The starting design was a nanobody set against a secreted protein from Actinomycetes. All structures and binding effects here came from a prediction model, not from laboratory tests.

Target: MTRLVNLAPVGRSGQPARGWTVDGHDDDPDAPIDCGDTSRADPSPAAVSGDIYYCSPSAAGADACWPTPQARRMLCLRDPYSATLAALTAQSLVARVSPPRNPVPLGLDLANGDRCRLRDGGAWGSPQNHPDYVGYYSCGPRDIVWAPQNSPTGGIDRTSRRWTVLVGDVTGPLATVPVTTADFVATAP

Starting nanobody: QVQLQESGGGLVQAGGSLRLSCAVSGSTLDLYVVGWYRQAPGKQREFVASIWPNGFTEYRDSVKGRFTISRDNAKNTVYLQMNSLKPEDTAVYYCNALQFVTRDSDEDYDYWGQGTQVTVSS

Predicted structure:
């Protein structure tokens, strides 16, 4: 059966939870990340709690960032499989946000041993013989989770309690693989 | 301990309606993804509908527009309103409560009711 995990690296006070480290190496105050502003901000696609943000561009920001008491300072989870938060400067203070209506996991553990990371909008093209498929997750050097465009579940088949994804190289073939763990993000109590 | 008790199954004519209930005890239901699954004889158990802590609902395509999942937090109960029933909806219906856990947890996270029979006659 697929197990749902909440990654909760930051508490309600904006402080890292026990076991999480903060790394400021990638912060560039002259090129701050865009988490929205006081009029509008977008929730993390993986959030099951409020006030967890998507911050663009995805190469500099992250799909999950938490505000801190220090204005415009965000703690961002770039890798669901690390215990490290990136401390980054945001362009603005941000409006409050609710979780998305359709949360999708930030990370997937697959039954074949792969670990997959959400890459919505990745530039993979389409797999051979499936021009209508797009990628949703990166599962190692060449393996990608594929599904038709506009999947409301991030390319995950949820028609049973054992979720599955369609995985393979862009050159094929594709295989159906069970999801053992699906990681969402929340705020620590 | 979390326990689920289903009710509301029975025999109904095609085109009719039933409302299933899943009463949750031992915890508050708004901490769980609560879902309905069904199993016909000789078939695998399949997803029907779910409701998430944030109120997000999801439906199997074949039941969209006919079934509605809802919850009443005060009664700690989830409902499945089933309208326009068809013979192919005949199955044992199971309530499931799915808990979010931490990555290294070895706690139980997946709780099932005993099931309630729904039979739709033509």
């Amino acid at each position: 059966m697929t197990r749902l995990v909440n990654l909760a690296p930051v508490g309600r006070s904006g402080q890292p939870a026990r076991g999480w480290t903060v790394d400021g190496h990638d912060d560039d105050p002259d090129a701050p990340i865009d988490c929205g502003d006081t009029s509008r901000a977008d929730p993390s696609p993986a959030a099951v709690s409020g006030d967890i943000y998507y911050c663009s561009p995805s190469a500099a920001g992250a799909d999950a960032c938490w505000p801190t008491p220090q204005a415009r300072r965000m703690l961002c989870l770039r890798d669901p499989y690390s215990a490290t938060l990136a401390a980054l400067t945001a362009q603005s203070l941000v409006a409050r946000v609710s979780p998305p209506r359709n949360p999708v996991p930030l990370g997937l553990d697959l039954a074949n041993g792969d670990r997959c990371r959400l890459r919505d909008g990745g530039a993979w093209g389409s797999p051979q013989n499936h021009p209508d498929y797009v990628g949703y997750y990166s599962c190692g050097p060449r393996d990608i989770v594929w599904a038709p465009q506009n999947s409301p579940t991030g390319g995950i088949d949820r028609t049973s309690r054992r979720w599955t994804v369609l995985v393979g190289d862009v050159t094929g073939p594709l295989a159906t693989v069970p999801v053992t763990t699906a990681d969402f993000v929340a705020t620590a109590p | 301990q979390v326990q689920l008790q289903e009710s509301g199954g029975g025999l109904v004519q095609a085109g009719g309606s039933l409302r299933l209930s899943c009463a949750v005890s031992g915890s508050t239901l708004d901490l769980y993804v609560v879902g309905w699954y069904r199993q016909a004889p000789g078939k695998q158990r399949e997803f029907v509908a779910s409701i998430w802590p944030n109120g997000f609902t999801e439906y199997r395509d074949s039941v969209k527009g006919r079934f509605t999942i809802s919850r009443d937090n005060a009664k700690n109960t989830v409902y499945l309103q089933m309208n326009s029933l068809k013979p192919e909806d005949t199955a044992v219906y199971y309530c499931n409560a799915l808990q979010f856990v931490t990555r290294d947890s070895d706690e139980d996270y997946d709780y099932w009711g005993q099931g309630t029979q729904v039979t739709v006659s033509s």

Residues are numbered sequentially along each chain, without an antibody numbering scheme. The nanobody's CDR3 loop lay along the target's N-terminal strand, with Val101 making backbone hydrogen bonds to the target's Leu4 and Asn6. In CDR2, Trp52 and Phe56 rested on the target's Pro103, and Glu58 formed a salt bridge with the target's Arg158. Framework residues Tyr37, Phe47 and Trp112 met the target loop spanning Thr159 to Arg161.

## Design 1

With L98E, V101Y and T102V in CDR3, predicted affinity fell sharply. Originally, Leu98 packed against the target's Leu4 and Arg161, Val101 paired with the target strand, and Thr102 only grazed it. The mutant had no reliable pose, so the damage could not be traced to one mutation.

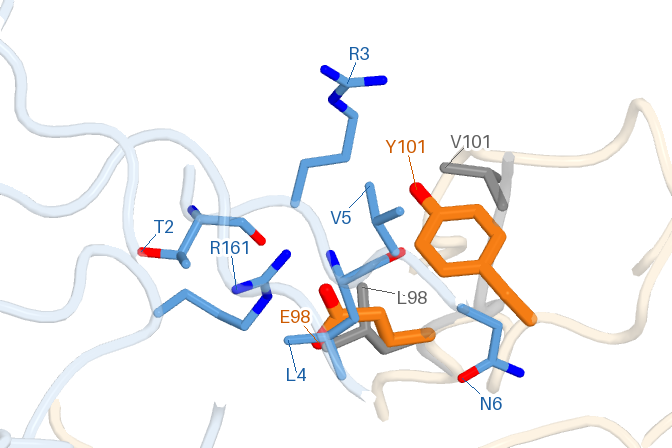
V101Y and L98E laid onto the earlier pose near the target's Leu4, Asn6 and Arg161, with old side chains gray, new ones orange and target residues blue. Here and below, any dashes link polar atoms that lie close in one sampled model; the description keeps to bonds found in a majority of the models.

## Design 2

The pair F100Y and V101Y was predicted to bind much more weakly. Phe100 had nestled among the target's Leu4, Asn6, Val48 and Phe184. That largely nonpolar site might resist a hydroxyl group, but with two mutations and no dependable pose, this remained a guess.

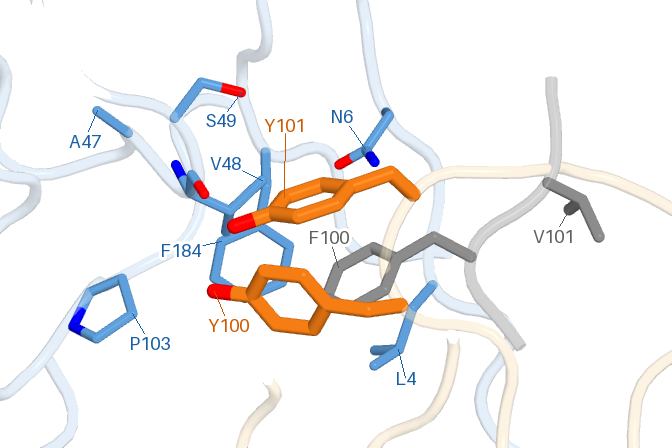
F100Y and V101Y laid onto the earlier pose beside the target's Leu4, Asn6, Val48 and Phe184.

## Design 3

Combining F56Q and R103H brought a large fall in predicted affinity. Phe56 had covered target residues Arg101 to Pro103. The nanobody's Arg103 had formed a salt bridge with the target's Asp183, hydrogen-bonded to its Pro80 backbone and leaned on its Tyr81. Shorter, mostly neutral histidine would struggle to do all that, though the model settled on no pose that could show it.

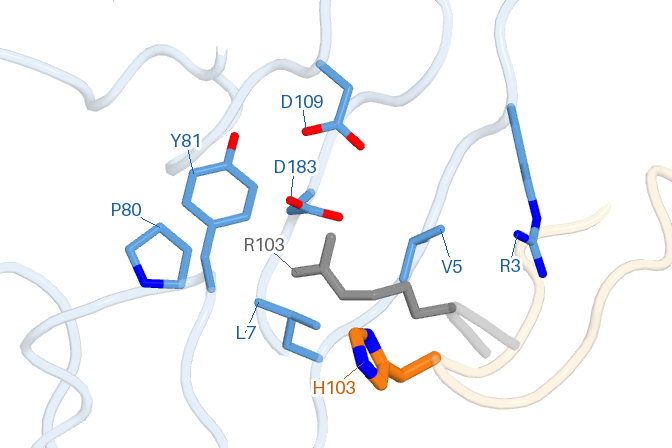
R103H with the target's Pro80, Tyr81 and Asp183.

## Design 4

F56Y, F100I and Y109L together were predicted to bind far more weakly. All three original rings had lain against the target, Tyr109 on the target's Arg3. Isoleucine may have filled Phe100's site poorly, but the placement was too uncertain to tell.

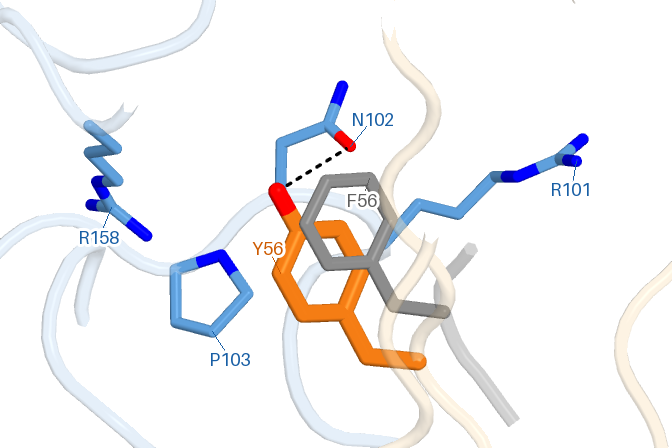
F56Y near the target's Arg101, Asn102 and Pro103.

## Design 5

L98E alone made predicted affinity fall steeply. The leucine's contacts with the target's Leu4 and Arg161 gave way to an unresolved pose. Glutamate might seem a natural partner for arginine, but this position probably needed nonpolar packing. The mutation could by itself have accounted for design 1.

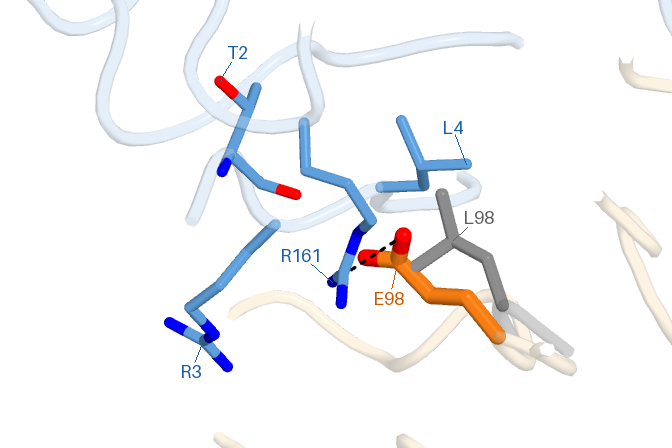
L98E beside the target's Leu4 and Arg161.

## Design 6

For L98H, R103T and S105R, predicted binding was much weaker. No trustworthy pose emerged. The mutations removed Leu98's packing and Arg103's salt bridge, and put a positive charge where Ser105 had brushed the target's Arg3. Any of these could have hurt.

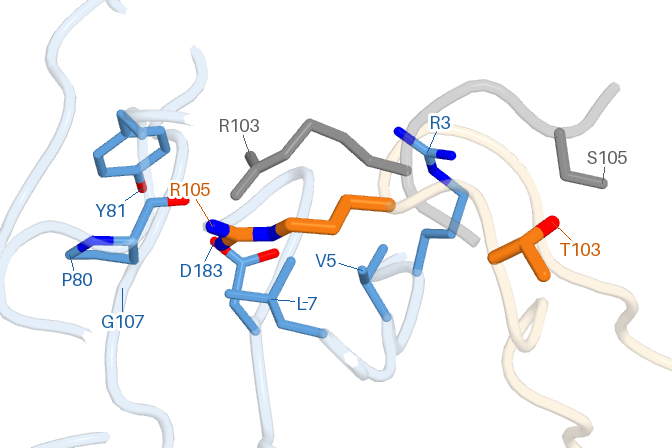
R103T and S105R laid onto the earlier pose near the target's Arg3, Pro80 and Asp183.

## Design 7

With Y109D in CDR3, predicted affinity rose. The tyrosine had simply packed against the target's Arg3, whereas aspartate kept that contact and added a salt bridge. The charge pairing likely explained the gain, even though the nanobody's Val101 stopped packing on the same arginine. This became the running best.

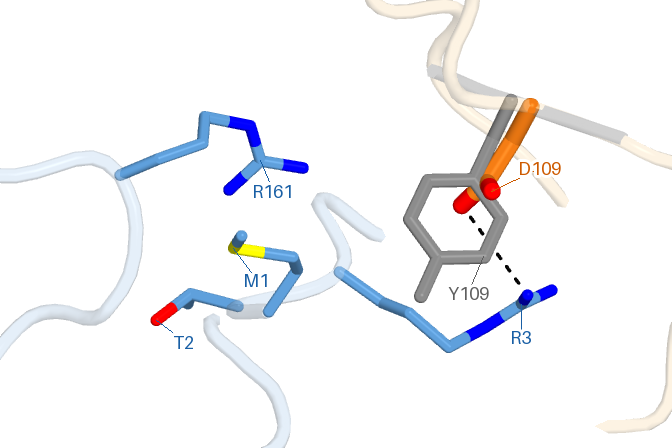
Y109D near the target's Arg3 and Arg161.

## Design 8

Adding T102M and S105Y lowered predicted affinity greatly. Met102 scarcely reached the target, much like the threonine, and Tyr105 kept the backbone hydrogen bond that Ser105 now made to the target's Arg3. Framework Phe47 lost its backbone bond to the target's Thr159, but the contacts offered little explanation for so large a drop.

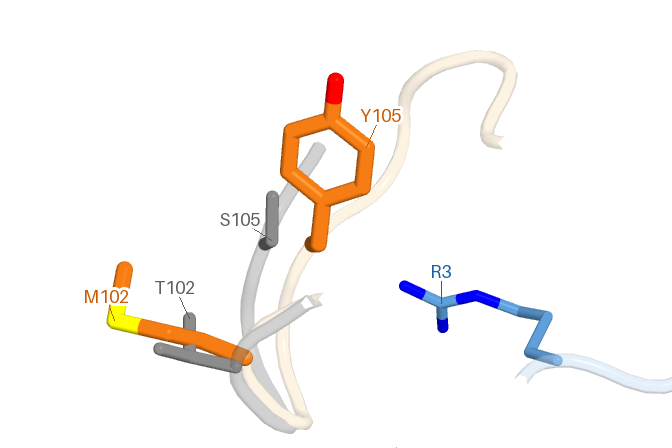
S105Y and T102M with the target's Arg3.

## Design 9

The CDR3 trio Q99R, D106E and D108E was predicted to bind more tightly. Position 99 only skimmed the target's Leu4 before and after, and the other two made no lasting target contact, so the interface did not explain the gain. An effect on loop shape was possible. All three joined Y109D in the running best.

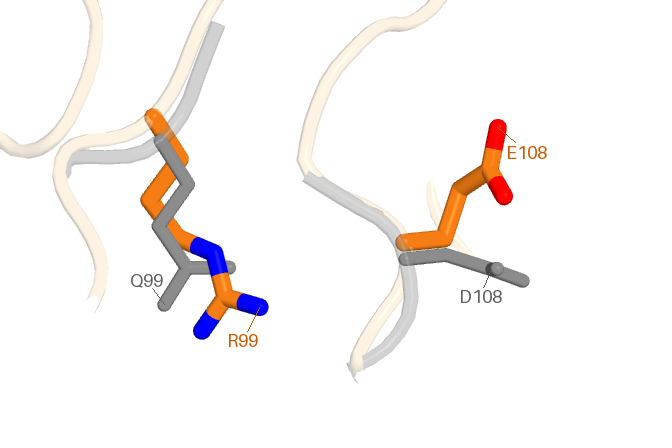
Q99R and D108E, with no target residue close enough to draw.

## Design 10

Predicted affinity fell a long way with F56Y, N96S and L98Y. Tyr56 kept the target's Arg101 and Asn102 but lost its Pro103. Ser96 gained a hydrogen bond to the target's Arg161, and Tyr98 had the same partners as leucine. The contacts gave no clear cause, though the larger ring at 98 may have fitted badly.

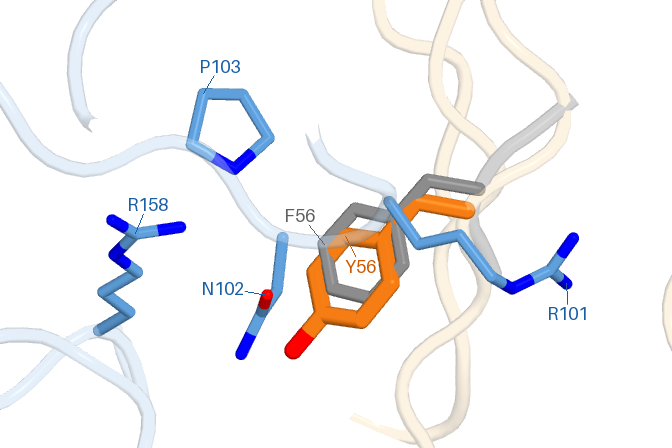
F56Y with the target's Arg101, Asn102, Pro103 and Arg158.

## Design 11

F56Y on its own left predicted affinity about unchanged. Tyrosine again packed on the target's Arg101 and Asn102 without its Pro103, apparently at little cost. That pointed to N96S, L98Y or the combination as the trouble in design 10. The running best kept Phe56.

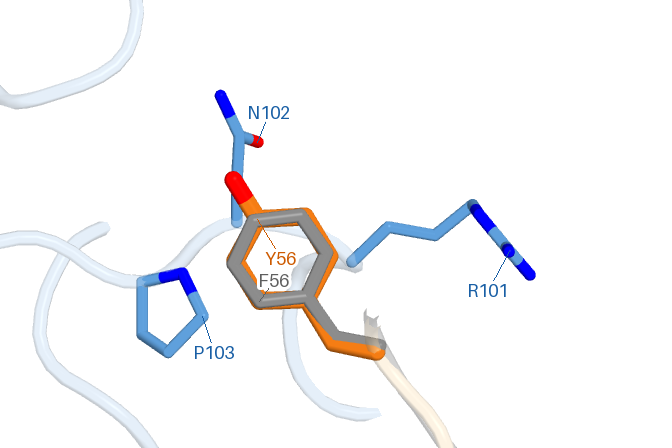
F56Y next to the target's Arg101, Asn102 and Pro103.

## Design 12

The design carrying L98W, T102I and D110Q was predicted to bind far more weakly. Trp98 reached further than leucine, adding the target's Thr2 and Trp163, while Ile102 stayed peripheral. Gln110 traded aspartate's salt bridge with the target's Arg161 for a neutral hydrogen bond. The lost charge pair or crowding at 98 may have outweighed the extra contacts.

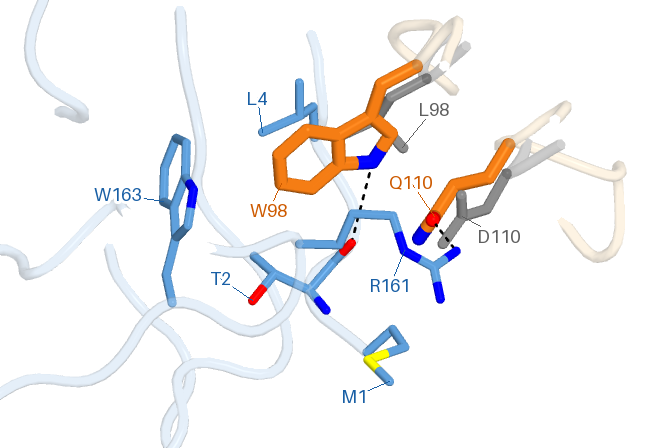
L98W and D110Q near the target's Thr2, Leu4, Arg161 and Trp163.

## Design 13

N54G and F56Y in CDR2 raised predicted affinity. Asn54 had by now only grazed the target, whereas Gly54 and neighboring Gly55 both made backbone hydrogen bonds to the target's Arg101. The nanobody's Trp52 gained packing on the target's Arg158 and Trp163, although Tyr56 packed only on the target's Asn102 and Phe47 lost its backbone bond.

Since F56Y alone had been neutral, the glycine probably drove the gain, perhaps by letting the loop settle closer. Both mutations entered the running best.

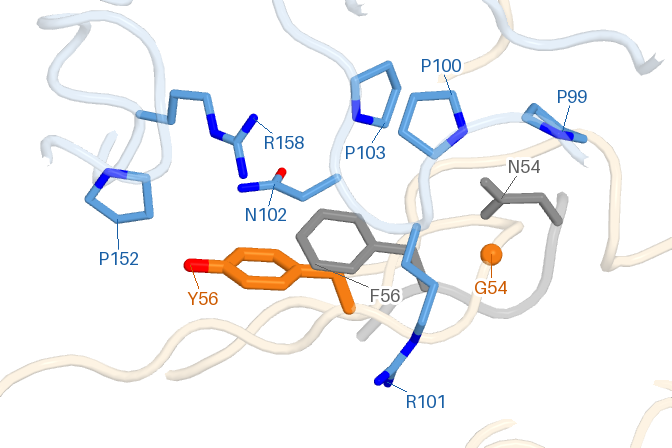
F56Y and N54G beside the target's Pro100, Arg101, Asn102 and Pro103.

## Design 14

With L98F, V101F and R103G, predicted binding weakened greatly. Phe98 kept leucine's partners, and Phe101 preserved the strand pairing while adding contact with the target's Arg3. Gly103, however, gave up the target's Pro80, Tyr81 and Asp183. That loss was the most visible suspect, though it was not tested separately.

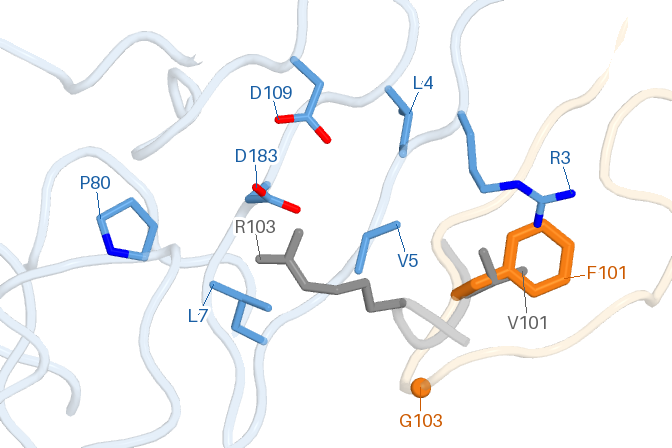
V101F and R103G with the target's Arg3, Leu4, Pro80 and Asp183.

## Design 15

L98I with D110Y produced a large fall in predicted affinity. Isoleucine still packed on the target's Leu4 and Arg161, but Tyr110 lost the salt bridge to that arginine and merely brushed the target's Met1. As in design 12, the missing charge was a plausible cause, but both designs also changed Leu98.

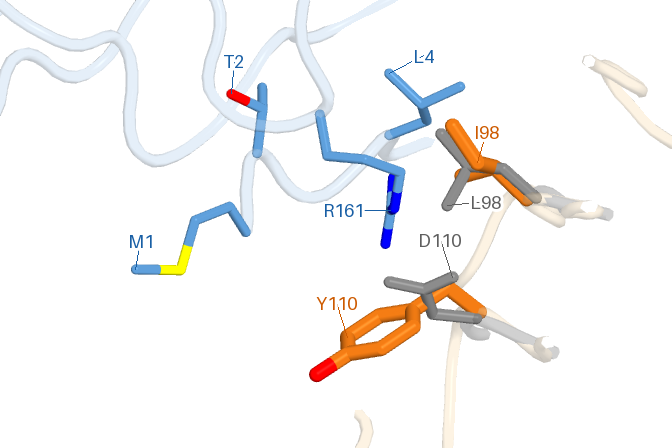
L98I and D110Y near the target's Met1, Leu4 and Arg161.

## Design 16

The single mutation G55W was predicted to bind much more weakly. Gly55's backbone hydrogen bond to the target's Arg101 disappeared, and tryptophan found no stable contact in return. This CDR2 turn probably relied on glycine's small size or backbone freedom.

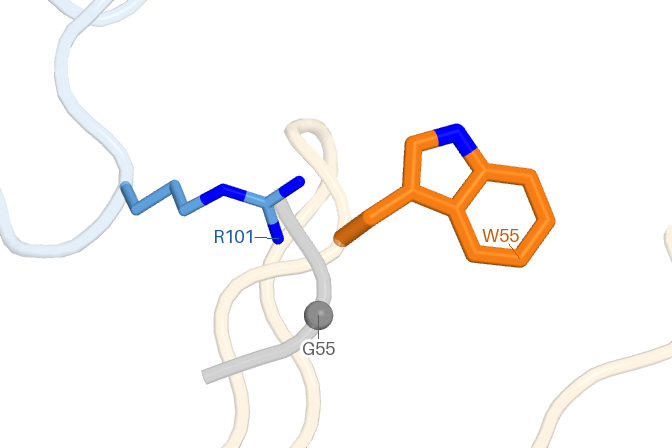
G55W with the target's Arg101.

## What the target wants

Design 13 was the best overall, carrying N54G, F56Y, Q99R, D106E, D108E and Y109D. It had a confidently modelled interface and was predicted to bind far more tightly than the start.

Final nanobody: QVQLQESGGGLVQAGGSLRLSCAVSGSTLDLYVVGWYRQAPGKQREFVASIWPGGYTEYRDSVKGRFTISRDNAKNTVYLQMNSLKPEDTAVYYCNALRFVTRDSEEEDDYWGQGTQVTVSS

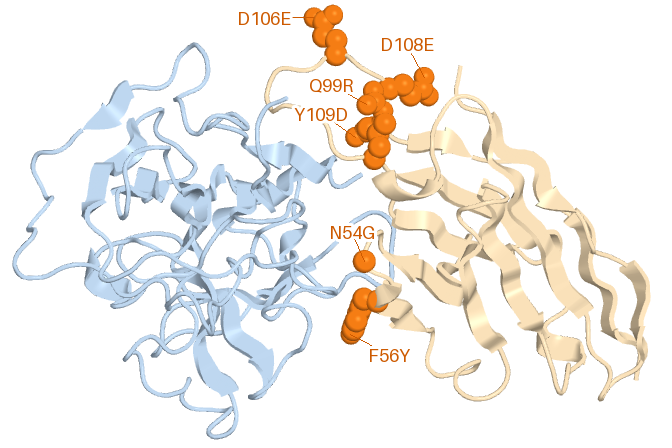
The final complex, with the target pale blue, the nanobody pale orange and side chains that differ from the start as orange spheres.

The predictions favored a CDR3 that paired its backbone with the target's N-terminal strand through Val101, with nonpolar Leu98 and Phe100 packed on the target's Leu4. Every design that replaced either fared much worse, although only L98E was tested alone.

They also favored complementary charges: the nanobody's Arg103 against the target's Asp183, and its Glu58 and Asp110 against the target's Arg158 and Arg161. Aspartate at nanobody position 109 helped, although its salt bridge to the target's Arg3 was not among the final design's steady contacts.

In CDR2, the favored arrangement had glycines at 54 and 55 against the target's Arg101, Trp52 packed among the target's Pro103, Arg158, Trp163 and Phe184, and either phenylalanine or tyrosine at 56. The clearest things to avoid were a negative charge at 98 and bulk at 55. Combinations that removed Arg103 or Asp110, or enlarged both 102 and 105, were also predicted to bind much more weakly.